# Designing a Minibinder for Ribosomal Protein uL22

Our target was the large ribosomal subunit protein uL22 from the Terrabacteria group.

Target sequence: MEVKAIIKGVRISPIKLRLTADMIRGKSVSEAKNIVNNYNSKPARIIKKALDSVVANAVNNNKLDENKLYVKEVRIDMGQVLKRRVPGSRGSIDKNDHRTSHVVIVVDEK

Starting binder: DELIKKILAAVDEYADEIEEEVDEEVEEMGIEGYDEEVQKLIARMHVERLNERLKDRFPNVQFLADEDGNLRPKILGQ

Backbone model:
């Protein structure tokens, strides 16, 4: 049984998230937790949050055994780029462009 | 493990620049929405630029984008 979680609106670049996501793709939940805990970075903390969320959903809501779970899929989707200032402001003044990303993670039973 | 840390640091150095370059190119194409096909295109553009910028520093590493837009570093040897 597959269980899916999506974390929307993450303010980290998709390139950085995708590399971190690749490290856990195909790993058991136990291995994935060890990997993201060993990298003290913002992308790793976000991937850890997504992993914790999907595992909690699998265990608590679907009654799955955490020891049988593995990361079947992890995908980083791009959200809207916030290149422009809020309406009524000059767009060129706001240099703080932020790409938002969505973390999609799927676990399944082995 | 130390190689992966070096790769992550190097990607962190270029990621914002690459994303800005790709965003400008996507805007020039007249693409306004970020549907699934656009996101896959952008992932491939990201990988192409990563390979260009990192080939001299990491000649044994090649980044790949699969058909789902996943970014994967491939280590060609030691």

Every structure and every binding outcome I describe was computed, not measured at the bench.

## Helix 1 and strand 2, around Y39, L19 and D22

The first mutant carried I4->M/K5->R/E20->D/P73->V. In the starting binder, I4 and K5 packed on target Y39, E20 had no steady contact, and P73 packed on target L19 and D22. Owing to these four replacements, the complex was predicted to strengthen, so all four were carried forward. M4 now packed on target M23. R5 stayed on Y39 and hydrogen-bonded to the backbone of N38, D20 formed salt bridges with K95 and R99, and V73 kept L19 while its backbone hydrogen-bonded to D22. The new charge pairs may have helped, but the four changes were never separated.

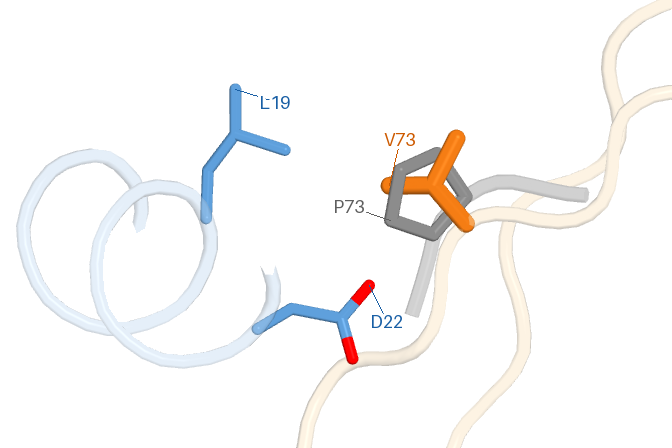
P73->V in close-up, with the old side chain in gray, the new one in orange and target residues L19 and D22 in blue. Each close-up shows one of several predicted models, with close polar atoms joined by dashes; the discussion ignores those that don't recur across predictions.

## The two helices, facing V81, R18 and I15

Next came Y14->V/D23->E/A43->L. Y14 touched nothing on the target, D23 held a salt bridge with target R99, and A43 only grazed R18. In the presence of these replacements, predicted binding to the target appeared enhanced, and the trio joined the working design. V14 was still without a contact. E23 kept its bridge to R99 and also packed on V81, while L43 packed on R18. My inference is that the longer acid at 23 gained contact without giving up its charge.

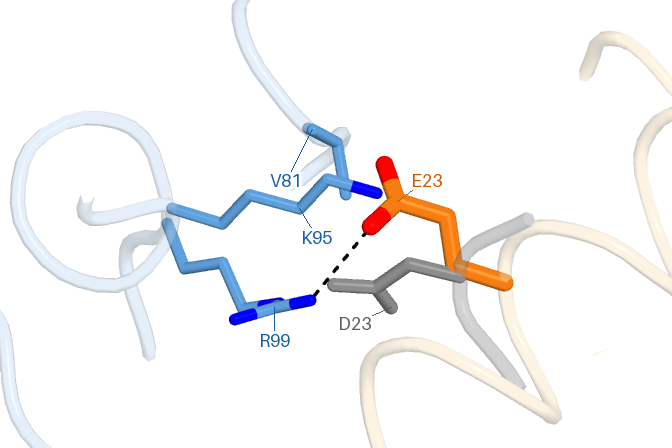
D23->E in close-up, with target residues V81, K95 and R99.

We then looked at E27->I/Y34->F/L43->F/H46->Y. In the working design E27 just reached target K83, Y34 packed on M78 and Q80, L43 on R18, and H46 on I15. The predicted call was much reduced binding, and the working design stayed as it was. Yet the new side chains made plenty of contacts: I27 with target R85, F34 with M78, G79 and Q80, F43 with I15 and R18, and Y46 with I15 and M78. Binder E19 did lose its hydrogen bond to the backbone of I15, but the contacts don't really explain so large a drop.

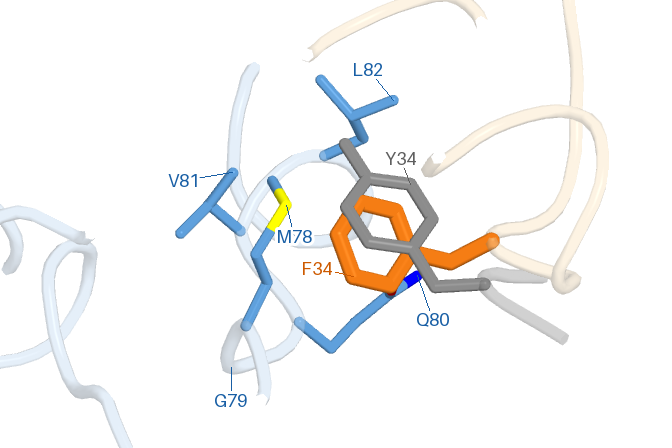
Y34->F in close-up, with target residues M78, G79, Q80, V81 and L82.

## Strand 2, beside R18, R25 and D22

The next mutant was modified through F58->L/K74->R, two positions with no steady target contact. Its predicted affinity held about steady, and the working design was left unchanged. Neither new side chain touched the target either. Both swaps kept the character of the original, nonpolar for nonpolar and positive for positive, which probably accounts for the quiet result.

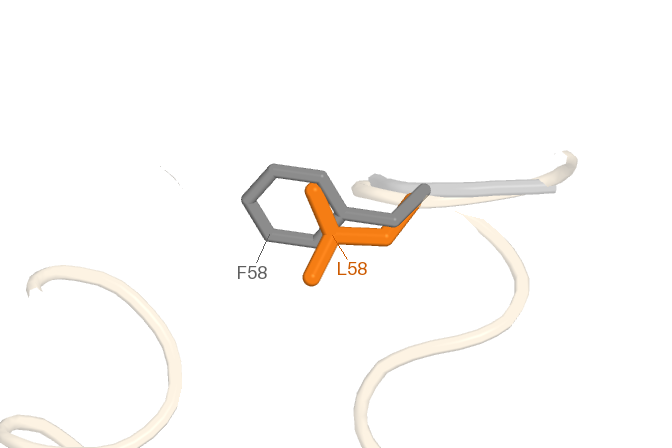
F58->L in close-up, with no target residue near enough to be drawn.

Then we tried D20->H/E23->L/G69->A/N70->D. D20 and E23 both had salt bridges with target R99, and E23 also packed on V81. G69 grazed R18, and N70 packed on R25. Relative to the working design, this mutant was predicted to bind worse, and it was set aside. D70 gained a salt bridge with R18 and a hydrogen bond to the backbone of I76, and L23 packed on M78, V81, I93 and R99. H20, though, made only glancing contacts, and A69 made none. Losing two negative charges beside R99 is a likely reason.

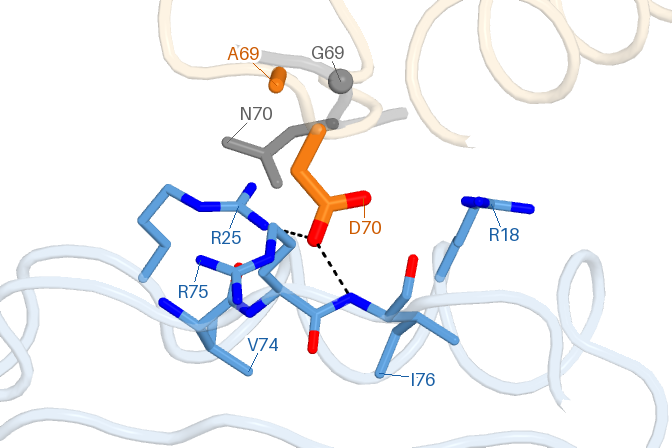
N70->D and G69->A in close-up, with target residues R18, R25, V74, R75 and I76.

We stayed on the strands with F63->L/N70->Y/R72->H. F63 hardly met target L19, N70 packed on R25, and R72 had a salt bridge with D22 while sitting near the like charge of R25. Owing to these replacements, the complex was predicted to weaken, so none was kept. L63 still hardly met L19. Y70 packed on R25 and R75 and hydrogen-bonded to E73, and H72 kept only a hydrogen bond to D22. Histidine, often uncharged, may be a poorer partner for D22 than arginine.

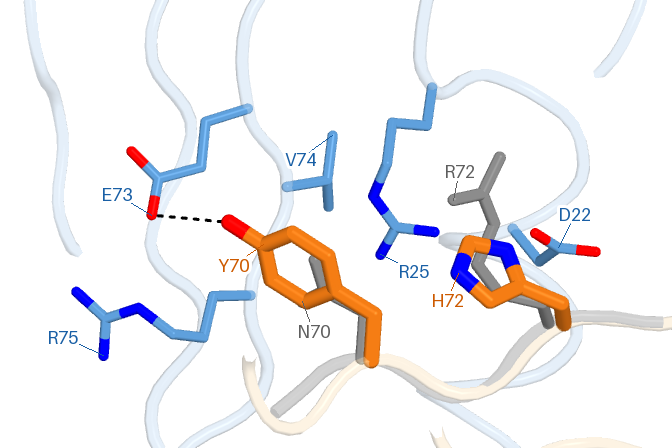
N70->Y and R72->H in close-up, with target residues D22, R25, E73, V74 and R75.

## E19 and the nonpolar patch around L19

E19 was a busy binder residue. It hydrogen-bonded to target S13 and to the backbone of I15, packed on S13, P14 and I15, and had a salt bridge with R99. The next mutant had E19->D/L43->G, with L43 packing on R18. In the presence of both replacements, predicted binding appeared about unaffected, and the working design stood. D19 kept the S13 hydrogen bond and the R99 bridge but lost the bond to I15's backbone, and G43 merely grazed R18. Keeping the negative charge at 19 may have been enough.

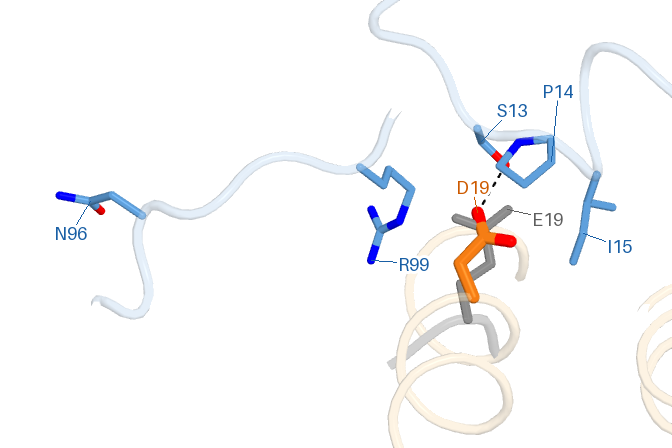
E19->D in close-up, with target residues S13, P14, I15, N96 and R99.

We looked next at L8->R/V11->S/D16->Y/L71->I. L8 packed on target L19, M23 and Y39, V11 on L19, and L71 on R18 and L19, while D16 hydrogen-bonded to N96. The predicted call was strongly reduced binding, and nothing was carried forward. R8 lost Y39, S11 scarcely met L19, Y16 packed on N96, and I71 kept both its partners. Putting a charge and a polar group against a nonpolar patch probably cost a good deal.

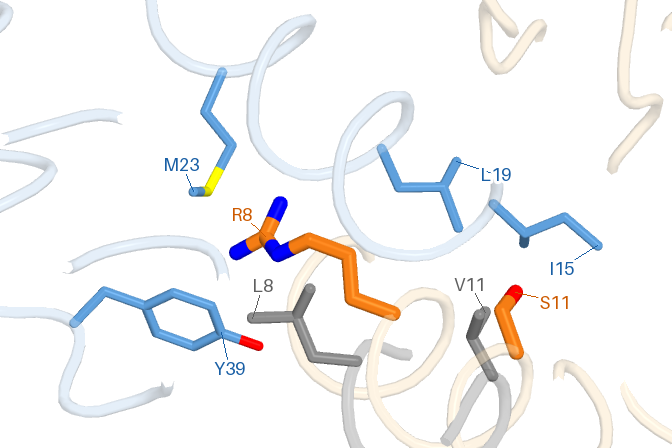
L8->R and V11->S in close-up, with target residues I15, L19, M23 and Y39.

The following mutant was modified through E2->A/L8->V/H46->S/E48->A. E2 and E48 had no steady target contact, L8 sat on L19, M23 and Y39, and H46 packed on I15. Predicted affinity stayed about level, and the working design did not change. V8 held all three of its partners and S46 still packed on I15, while A2 and A48 touched nothing. Valine is smaller than leucine but just as nonpolar, which fits.

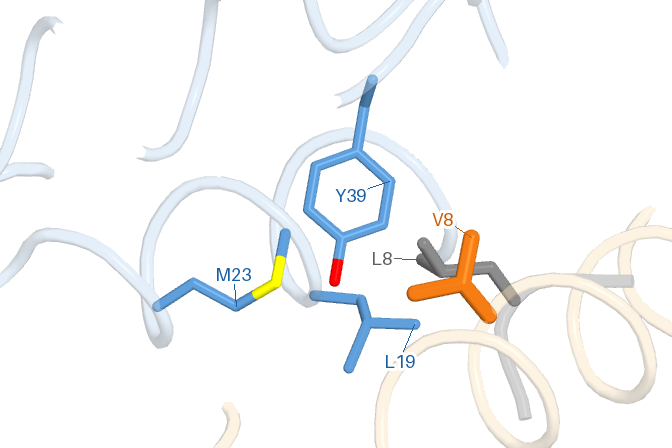
L8->V in close-up, with target residues L19, M23 and Y39.

Then came V11->T/E19->F/L43->Q/L71->K, which altered the L19 contacts of V11 and L71, the R18 contacts of L43 and L71, and the whole E19 network. Relative to the working design, this mutant was predicted to bind far worse, and it was dropped. The model could not place it reliably on the target, so there are no new contacts to discuss. Losing the acid at 19 and putting a lysine near R18 may both have hurt.

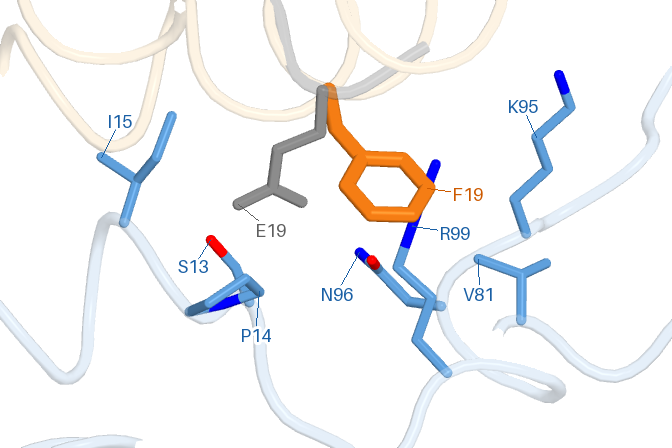
E19->F laid onto the earlier design's pose, with target residues S13, P14, I15, V81, K95, N96 and R99.

## From S13 and I15 across to Y39

We went back to E19 with E19->Q/E27->K/E32->L. E27 grazed target K83, and E32 grazed Q80. Owing to these replacements, the complex was predicted to weaken, and the working design remained. Q19 kept its hydrogen bonds to S13 and to I15's backbone but had no salt bridge with R99. K27 found no steady contact, and L32 still only grazed Q80. Neutral glutamine cannot pair with R99's charge, a plausible part of the loss.

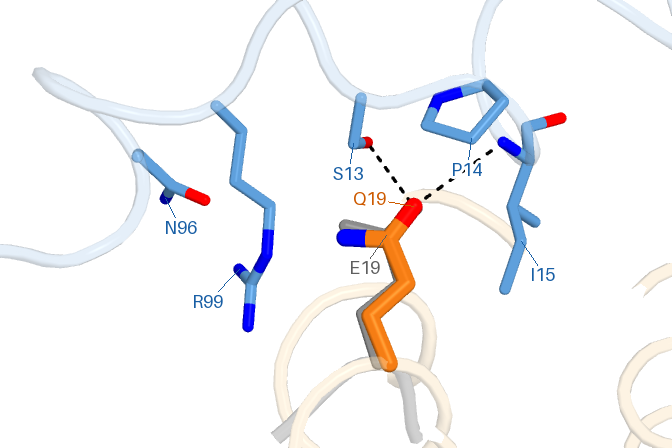
E19->Q in close-up, with target residues S13, P14, I15, N96 and R99.

Next was L8->W/I18->F. L8 packed on target L19, M23 and Y39, and I18 on I15. In the presence of these two larger side chains, predicted binding appeared diminished, and neither was kept. W8 reached T20 and P43 as well as L19 and M23, but lost Y39, while F18 barely met I15. The added bulk may have fitted poorly here.

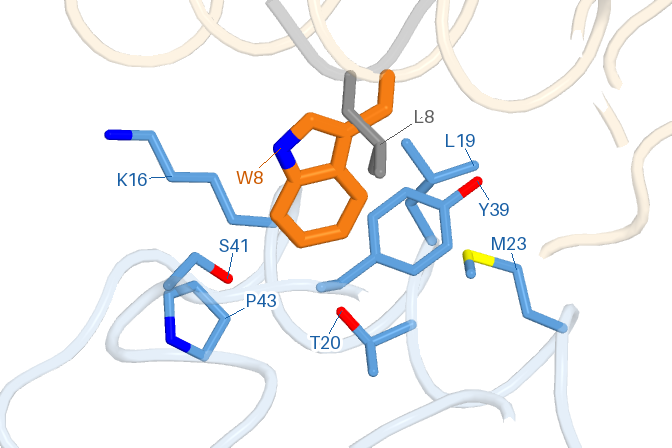
L8->W in close-up, with target residues K16, L19, T20, M23, Y39, S41 and P43.

We then looked at L8->M/Q39->R/L71->Y. Q39 packed on target M78 and hydrogen-bonded to its backbone, and L71 packed on R18 and L19. The predicted call was a large loss of binding, so the working design stood. M8 kept all of L8's partners. R39 kept the hydrogen bond but not the packing, and Y71 added I15 along with hydrogen bonds to the backbones of I15 and L19. These contacts don't account for the size of the loss.

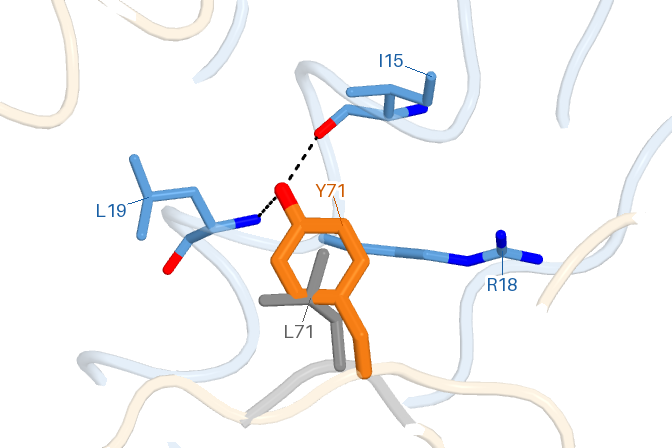
L71->Y in close-up, with target residues I15, R18 and L19.

Another mutant was modified through E27->A/H46->S/R57->A. E27 grazed target K83, H46 packed on I15, and R57 had no contact. Predicted affinity fell, and the changes were left out. S46 still packed on I15, while A27 and A57 touched nothing. The missing negative charge near K83 may have contributed.

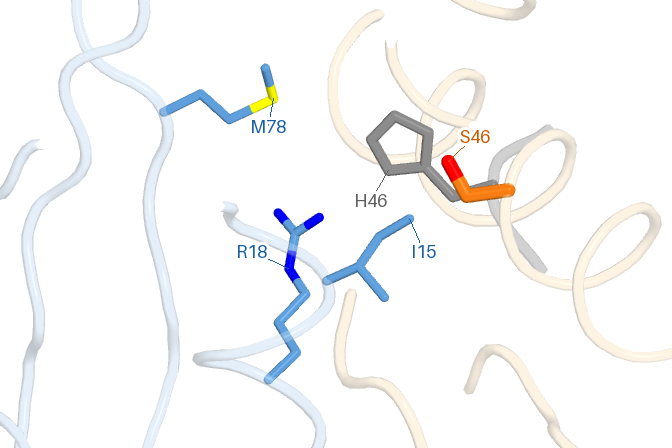
H46->S in close-up, with target residues I15, R18 and M78.

## M78, the charged edge, and back to L19

Then we tested E23->V/E32->A/I42->V/R72->Y. E23 packed on target V81 and bridged to R99, E32 grazed Q80, I42 packed on M78, and R72 bridged to D22. Relative to the working design, this mutant was predicted to bind worse, and it was not adopted. V23 kept only V81, A32 still grazed Q80, and V42 and Y72 barely met M78 and D22. Two lost charge pairs are the likeliest culprits.

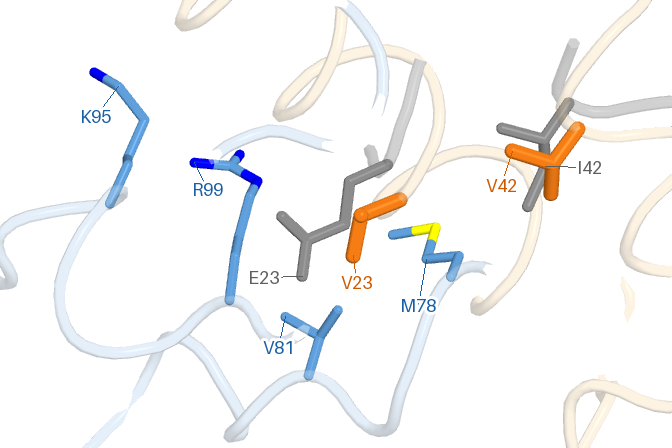
E23->V and I42->V in close-up, with target residues M78, V81, K95 and R99.

The next pair was N70->W/L71->Q, starting from N70 on target R25 and L71 on R18 and L19. Owing to these replacements, the complex was predicted to weaken, and the pair was discarded. W70 spread over R25, E73 and R75. Q71 kept R18, and its backbone hydrogen-bonded to R25, but it lost L19. A polar side chain probably suits that nonpolar neighbor badly.

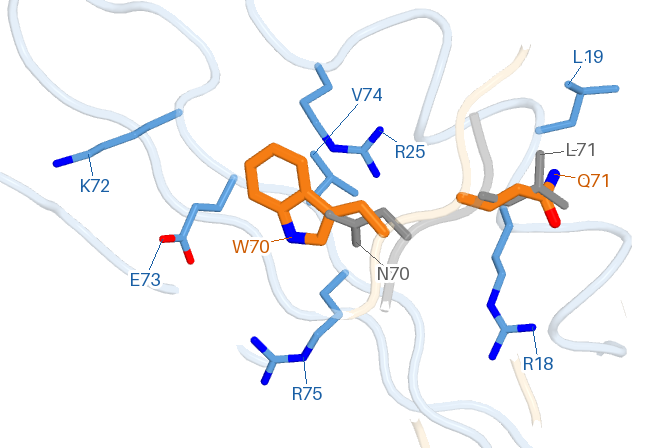
N70->W and L71->Q in close-up, with target residues R18, L19, R25, K72, E73, V74 and R75.

Helix 2 followed, with H46->V/L50->R, both positions packing on target I15. In the presence of these replacements, predicted binding appeared severely diminished, and the working design was retained. Again the model gave no dependable placement, so no contacts can be read. A charged arginine in place of a leucine on I15 is a reasonable suspect.

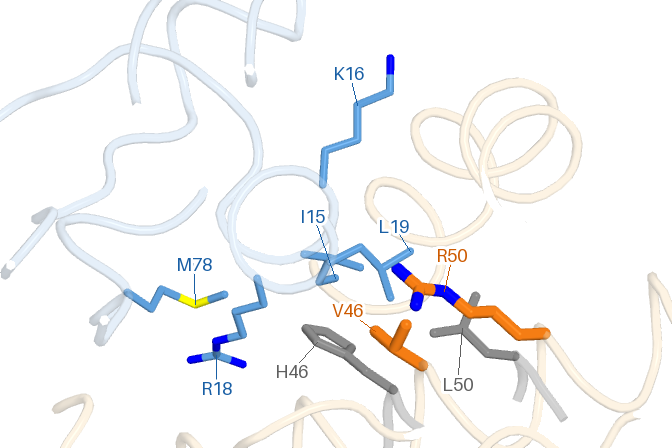
H46->V and L50->R in close-up, with target residues I15, K16, R18, L19 and M78.

We looked at D12->S/G33->W/R72->Y next. D12 packed on target K16, G33 had no contact, and R72 bridged to D22. The predicted call was reduced binding, and none was kept. W33 packed on M78, but S12 and Y72 only grazed K16 and D22. Both had replaced a side chain of opposite charge to its partner, which may be why.

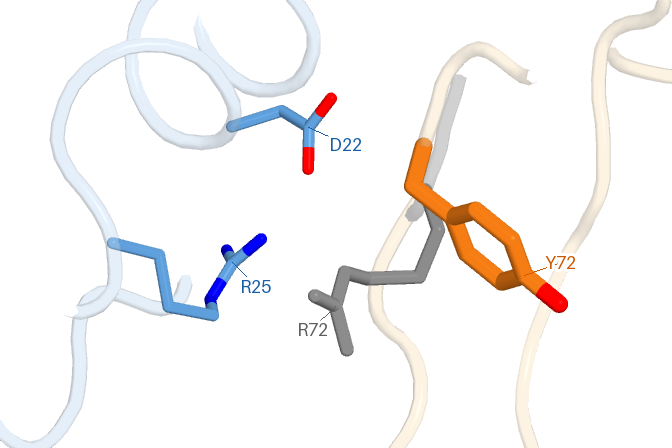
R72->Y in close-up, with target residues D22 and R25.

The next mutant was modified through L8->V/D16->E. L8 packed on target L19, M23 and Y39, and D16 hydrogen-bonded to N96. Predicted affinity rose, and both replacements entered the working design. V8 kept L19 and Y39 but lost M23, while E16 held N96 and added a salt bridge with K16. L8->V had already appeared in a mutant predicted about level, so the longer acid looks the likelier contributor, though it was never tested alone.

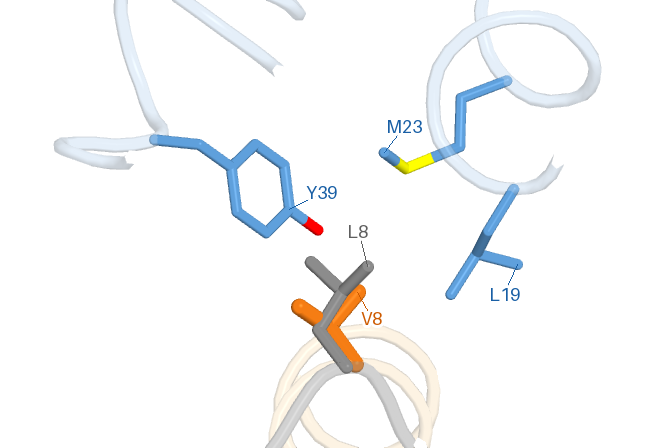
L8->V in close-up, with target residues L19, M23 and Y39.

## The final design

That working design was the overall best, and it was predicted to bind far better than the starting binder.

Final binder: DELMRKIVAAVDEVAEEIEDEVEEEVEEMGIEGYDEEVQKLILRMHVERLNERLKDRFPNVQFLADEDGNLRVKILGQ

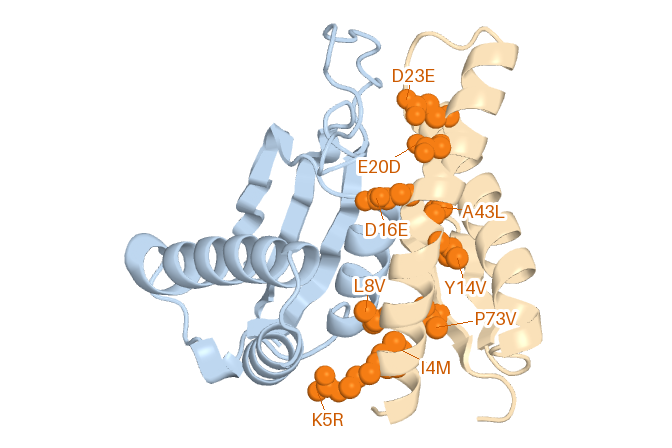
The whole final complex, with the target in pale blue, the binder in pale orange and the side chains that differ from the start as orange spheres.

## What this target wants from a binder

The predictions favored a nonpolar core flanked by matched charges. Binder positions 8, 11 and 71 cover target L19 and want nonpolar side chains. Valine served well at 8, while arginine and tryptophan there came in mutants predicted to be worse. On helix 2, I42 sits on M78 and L50 on I15, and both are best left nonpolar. Q39 also deserves keeping for its hold on M78.

Around that core, the target offers K16, K95 and R99, and the binder answers with acids at 12, 16, 19, 20 and 23. Aspartate was tolerated at 19, but the mutants that neutralized 19 or 23 were all predicted to be worse. On strand 2, R72 pairs with D22, and neither histidine nor tyrosine came through in its place. N70 also looks worth keeping, since aspartate, tyrosine and tryptophan there all came in losing company.

Some positions seem more forgiving. Glycine at 43 and serine at 46 each appeared in a mutant predicted about level, though serine also appeared in a weaker one.

What to avoid, then, is charge or polarity against L19 and I15, loss of the acids facing K16 and R99, and trust in contact counts alone, because several mutants gained contacts and were still predicted to bind worse. Most replacements were tested in groups, so treat these as leanings, not rules.